# Side-chain recognition at the surface of a DUF1048 protein

A phenylalanine, with a methionine on one side and acidic residues nearby, marks the helical binding site on this DUF1048 domain-containing protein from Lactococcus. Its designed partner is a minibinder of 81 residues. All structures and binding effects described here come from computation, not experiment.

Target sequence: MAEHRNIVDRMIGLEEKREFHEFENRAQKLGENYYEDYKELKKYIWHSGVTKWADFKFIFGQVLDLLEEAKIQDKELTDLIGPDVATFIDEMMDDNSWGKKQKNKLNKELKNGFR

Starting binder: SPALREGGLTNAELLRTPEPEVVAALRRHIAAHRRDLRAARAGDEEAREAVYYYRATLIVARHLFPGNPEVRRLVDEALAL

Predicted starting complex, target first:
């Protein structure tokens, strides 16, 4: 509770607060067990160093898609993506920086020429 | 929908794909990813956004089928583009 309010109060404006509440509503509709999974994943993502709401929103969307499908199939999240959920989330967050990496690669190639 | 790029496989579609069919589905997905990656590099912002979603599904596939070497090879090659 307090961690979620701290994120909202410190990082985002009124539209972003509405989007945050929409994600919370999606998660609550999954039922108690899946909602507990969502809360733990959100806590992990929050403490990972992600600072932009757009990046949080993308990762939260992926997590909710997986939890929704797990509920439809009557499975645990770990049945879908394996027991090391933290590594899965880390890979998603790292790949979310893909565009920045491509920009840096282009600038480096042009600065240094062909090798 | 307008947000969904043609040829792409959503996470839900991937999660419902039987393993014998997954390689063919991933090849179609990767072809769509490659097409939109070229468009993104040429300045298409909608294609650039779509690339992140293609890649997210590829990461899911790698975790969903960890014992399938063809899936791993296809995903690793596509993510390296």
């Amino acid at each position: 509770m307090a961690e979620h309010r701290n994120i909202v109060d410190r990082m985002i404006g009124l539209e972003e607060k509405r989007e945050f509440h929409e994600f919370e509503n999606r998660a609550q509709k999954l039922g108690e067990n899946y909602y507990e999974d969502y809360k733990e994943l959100k806590k992990y993502i929050w403490h990972s160093g992600v600072t932009k709401w757009a990046d949080f929103k993308f990762i939260f969307g992926q997590v909710l898609d997986l939890l929704e499908e797990a509920k439809i199939q009557d499975k645990e999240l770990t049945d879908l993506i394996g027991p090391d959920v933290a590594t899965f989330i880390d890979e998603m967050m790292d790949d979310n920086s893909w565009g920045k990496k491509q920009k840096n690669k282009l600038n480096k190639e042009l600065k240094n020429g062909f090798r | 929908s307008p947000a969904l790029r043609e040829g792409g496989l959503t996470n839900a579609e991937l999660l419902r794909t039987p393993e014998p069919e997954v390689v063919a589905a991933l090849r179609r997905h990767i072809a769509a990813h490659r097409r939109d990656l070229r468009a993104a590099r040429a300045g298409d912002e909608e294609a650039r956004e779509a690339v992140y979603y293609y890649r997210a599904t590829l990461i899911v596939a790698r975790h969903l089928f960890p014992g399938n070497p063809e899936v791993r090879r296809l995903v690793d090659e596509a993510l390296a583009l």

That phenylalanine, target Phe88, faces the binder's third helix. Each variant is compared with the parent sequence, meaning the best design up to that point.

## 1. Y52K

Y52K outperforms the starting design in silico and is carried forward. On the binder's third helix, Tyr52 lies against target Phe58, Asn96 and Trp98 and hydrogen-bonds to the Gly99 backbone. Lysine keeps only the Phe58 contact, and binder Val51 loses touch with Trp98. These losses do not explain the improvement.

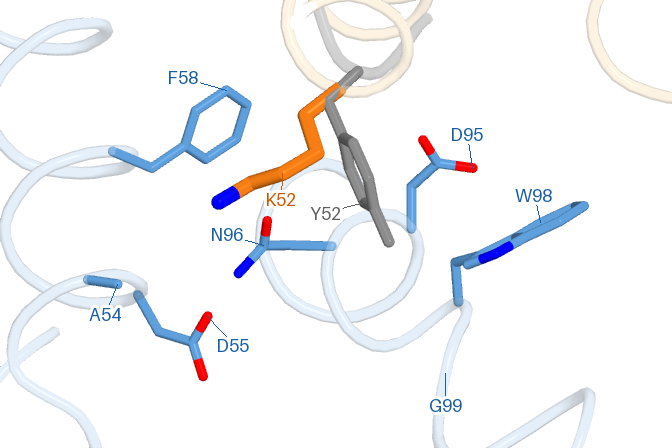
Y52K near target Phe58, Asn96, Trp98 and Gly99, with the old side chain gray, the new one orange and target residues blue. Throughout, dashed lines are the polar contacts of just the one model drawn; the discussion ignores those that don't recur across predictions.

## 2. A56I

A56I is expected to reduce affinity and is dropped. Binder Ala56, in the third helix, fits against target Gln62 and Met92, while isoleucine also reaches Phe58. The branched side chain may be too bulky where the helices approach closely.

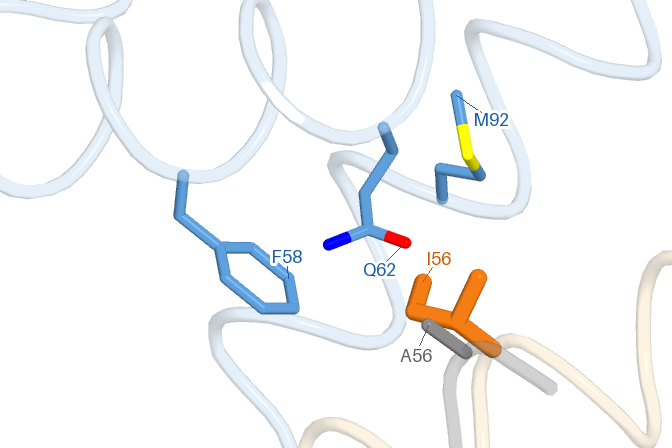
A56I beside target Phe58, Gln62 and Met92.

## 3. A56P

A56P comes out far behind in the prediction, so alanine stays. Proline touches the same target residues as isoleucine, but the binder shifts. Its Leu15 loses a backbone hydrogen bond to target Gln73, and its Arg16 and Arg55 lose their packing against Glu69 and Asp95, respectively. Proline lacks the amide hydrogen that helical bonding requires and probably distorts the third helix.

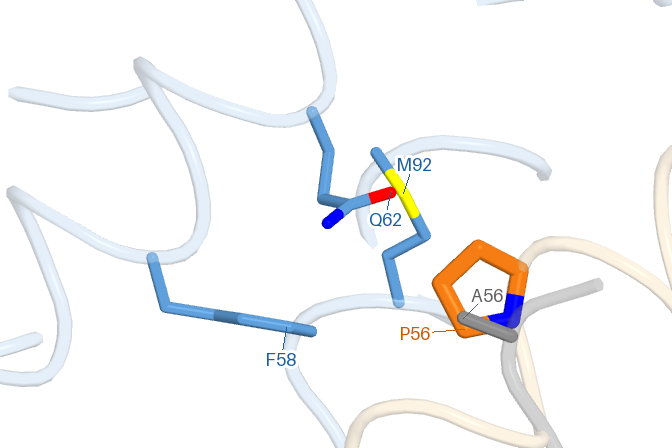
A56P beside target Phe58, Gln62 and Met92.

## 4. G8A

G8A is expected to help and joins the parent sequence. Neither residue makes lasting contact with the target from this binder loop. Alanine may restrict a flexible backbone, although the contacts offer no explanation.

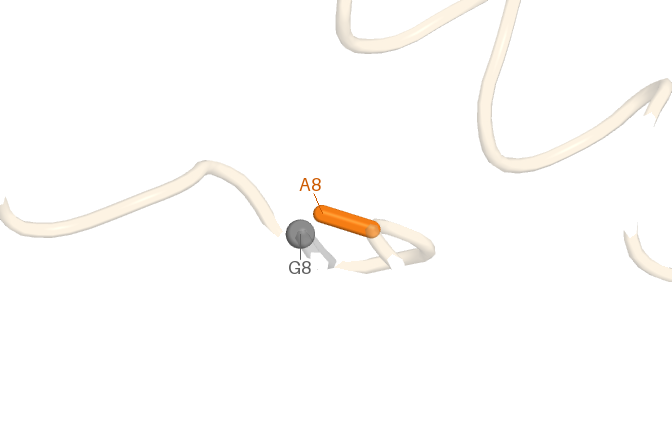
G8A, with no target residue close enough to show.

## 5. R16M

R16M underperforms by a wide margin in silico and is discarded. Arg16, on the binder's first helix, rests against target Glu69 and forms a salt bridge with it, whereas methionine only grazes that residue. Methionine is long but neutral, which suggests that the positive charge is what matters.

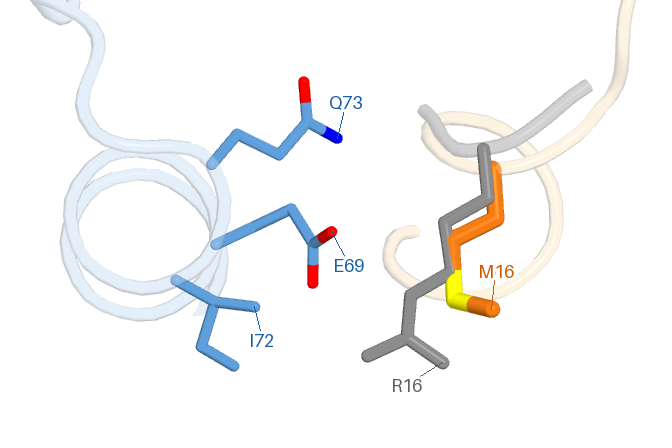
R16M near target Glu69, Ile72 and Gln73.

## 6. L15A

L15A leaves predicted affinity about the same and is not adopted. Shortening this first-helix side chain removes its contact with target Leu80 but preserves the packing against Glu69 and the backbone hydrogen bond to Gln73. Reaching Leu80 from here appears dispensable.

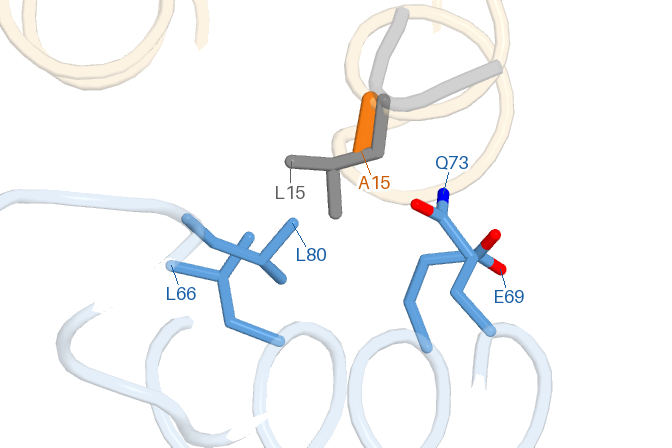
L15A among target Leu66, Glu69, Gln73 and Leu80.

## 7. R48V

With R48V the prediction is essentially level, and the parent sequence stands. Arg48, in the binder's third helix, has no stable partner on the target, and valine merely brushes Trp98 and Gly99. So glancing a contact probably buries little surface.

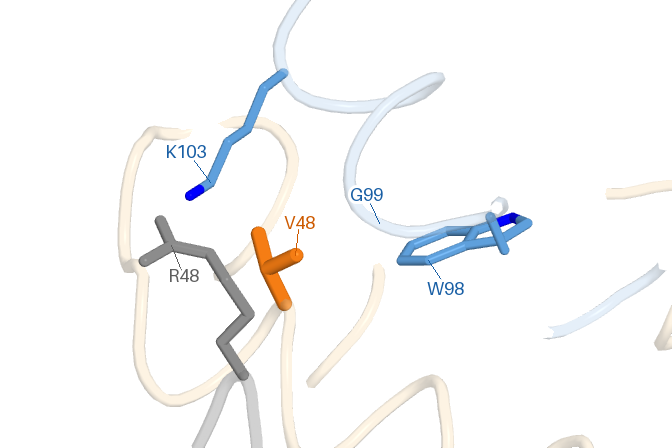
R48V near target Trp98, Gly99 and Lys103.

## 8. Y53W

Y53W is expected to hurt and is set aside. Tyr53, on the binder's third helix, leans on target Phe58, and tryptophan adds a contact with Gln62. The larger ring may fit less comfortably despite touching more of the target.

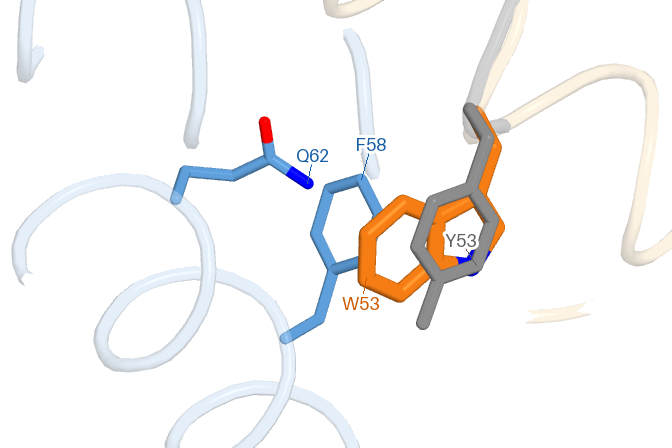
Y53W beside target Phe58 and Gln62.

## 9. D44S

D44S comes out behind in the prediction, so aspartate remains. Neither side chain engages the target steadily from this binder loop, and the variant even gains a salt bridge between binder Lys52 and target Asp55. The contacts leave the result unexplained, though aspartate may help shape the loop.

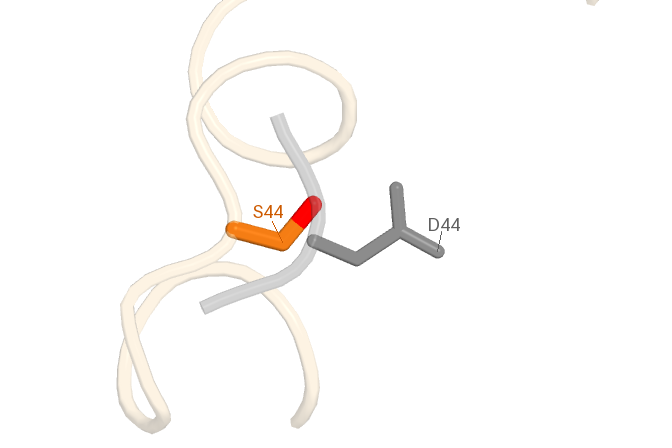
D44S, with no target residue within drawing range.

## 10. I59F

I59F is expected to reduce affinity sharply and is rejected. Ile59 projects from the binder's third helix among target Phe88, Glu91, Met92 and Asp95. Phenylalanine retains these neighbors, but binder Ala56 separates from Met92. A plausible reading is that the rigid ring props the helices apart.

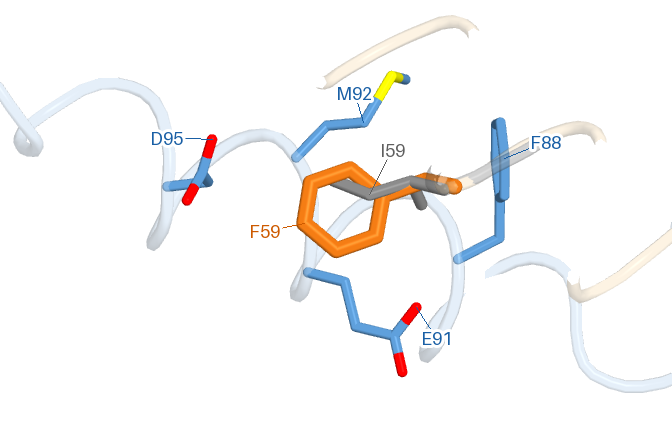
I59F among target Phe88, Glu91, Met92 and Asp95.

## 11. H33Y

H33Y makes no appreciable difference in silico and is not retained. Neither ring holds a contact with the target from this position in the binder's second helix, consistent with the neutral result.

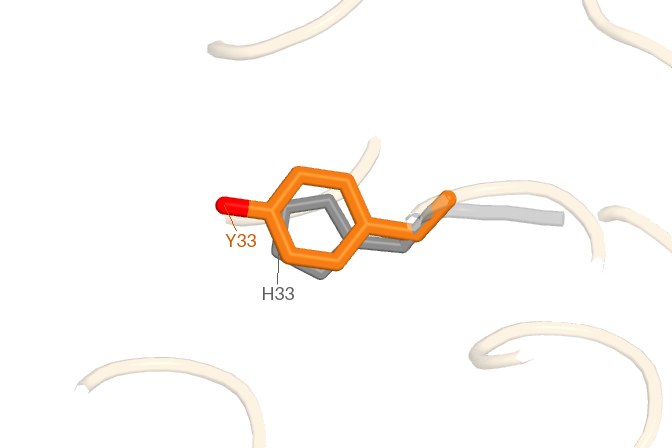
H33Y, with no target residue near enough to appear.

## 12. L15I

L15I roughly ties with the parent sequence in the prediction, and leucine stays. Isoleucine still meets target Glu69 and Leu80, but the backbone hydrogen bond to Gln73 disappears, while binder Arg41 gains a hydrogen bond to target Gln102. These changes may offset each other, or the position may simply be tolerant, as alanine also suggests.

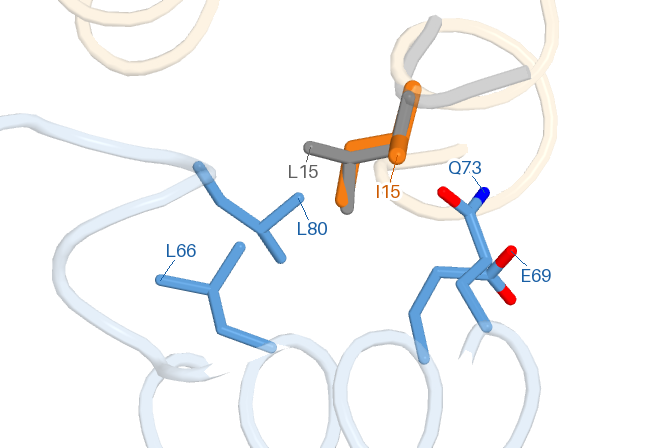
L15I among target Leu66, Glu69, Gln73 and Leu80.

## 13. H63S

H63S underperforms in silico and is not kept. His63, on the binder's third helix, contacts target Ile81 and Phe88 and hydrogen-bonds to Glu91. Serine preserves the contacts but loses the bond, probably because it is too short to reach the carboxylate, and that loss may account for the decline.

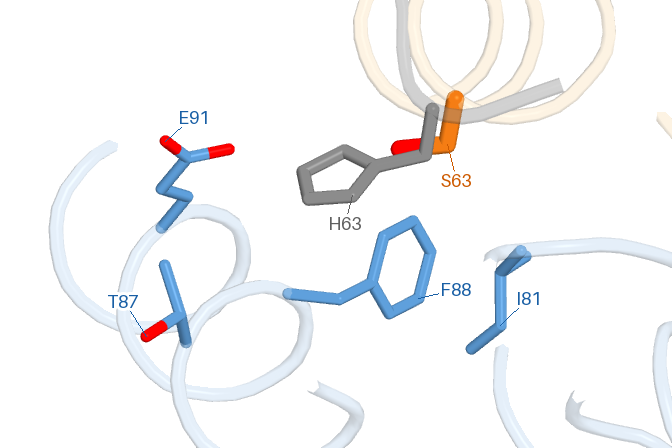
H63S near target Ile81, Thr87, Phe88 and Glu91.

## 14. V51M

The prediction puts V51M behind the parent sequence, which keeps valine. Binder Val51, in the third helix, has no persistent target contact, whereas methionine reaches Trp98. A backbone hydrogen bond also appears between binder Leu79 and target Lys101. These gains do not explain the setback, although immobilizing a flexible methionine may carry a cost.

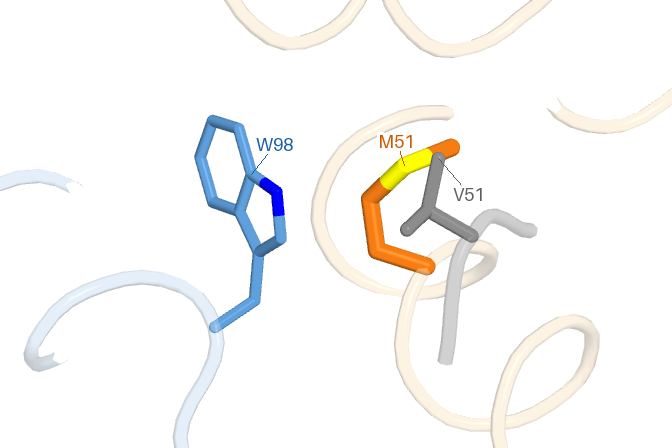
V51M beside target Trp98.

## 15. L64H

L64H is expected to enhance affinity and enters the parent sequence. Leu64, on the binder's third helix, sits against target Leu80. Histidine maintains that contact and adds a hydrogen bond to the Leu80 backbone. Its ring probably suits this spot because it can both cover a nonpolar side chain and satisfy a polar main-chain group.

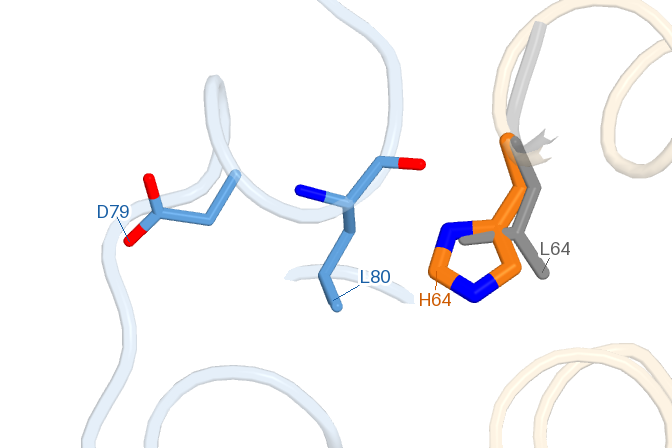
L64H beside target Asp79 and Leu80.

## 16. I59L

I59L is expected neither to help nor to hurt appreciably, so isoleucine remains. Leucine keeps target Glu91 and Met92 as neighbors but gives up Phe88 and Asp95. Elsewhere in the binder, Asn11 gains contact with target Leu66, Arg55 hydrogen-bonds to the Glu91 backbone, and Lys52 loses a hydrogen bond to Asn96 that is present in the parent sequence. Gains and losses may balance, with leucine apparently easier to accommodate than phenylalanine.

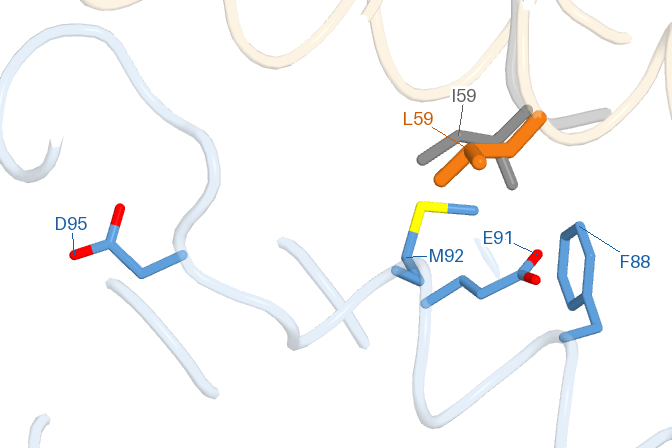
I59L among target Phe88, Glu91, Met92 and Asp95.

## What the target asks of a binder

The best design carries G8A/Y52K/L64H and far outperforms the start in silico, with a confidently predicted interface.

Final binder: SPALREGALTNAELLRTPEPEVVAALRRHIAAHRRDLRAARAGDEEAREAVKYYRATLIVARHHFPGNPEVRRLVDEALAL

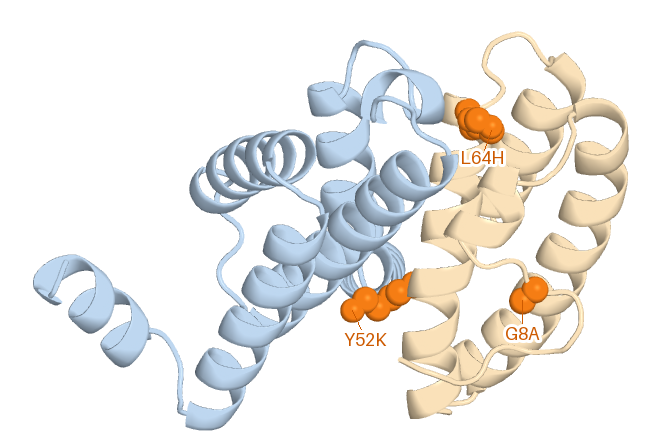
The final complex, with the target pale blue, the binder pale orange and the G8A/Y52K/L64H side chains as orange spheres.

The predictions favor a third helix that fits closely over target Phe88 and Met92, with a small alanine at binder position 56 and isoleucine or leucine at 59. Histidines at 63 and 64 combine packing with hydrogen bonds, while lysine at 52 and tyrosine at 53 are the preferred partners tried for target Phe58. Binder Arg16 is strongly favored over methionine opposite target Glu69. The binder's Asn11, Val60 and salt-bridging Arg55 and Arg62 complete the interface, though no variant tests them.

Away from the interface, the predictions prefer binder Ala8 and Asp44. They argue most strongly against proline at 56, phenylalanine at 59 and loss of the charge at 16, and they also disfavor the larger side chains tried at 51, 53 and 56, despite the added contacts.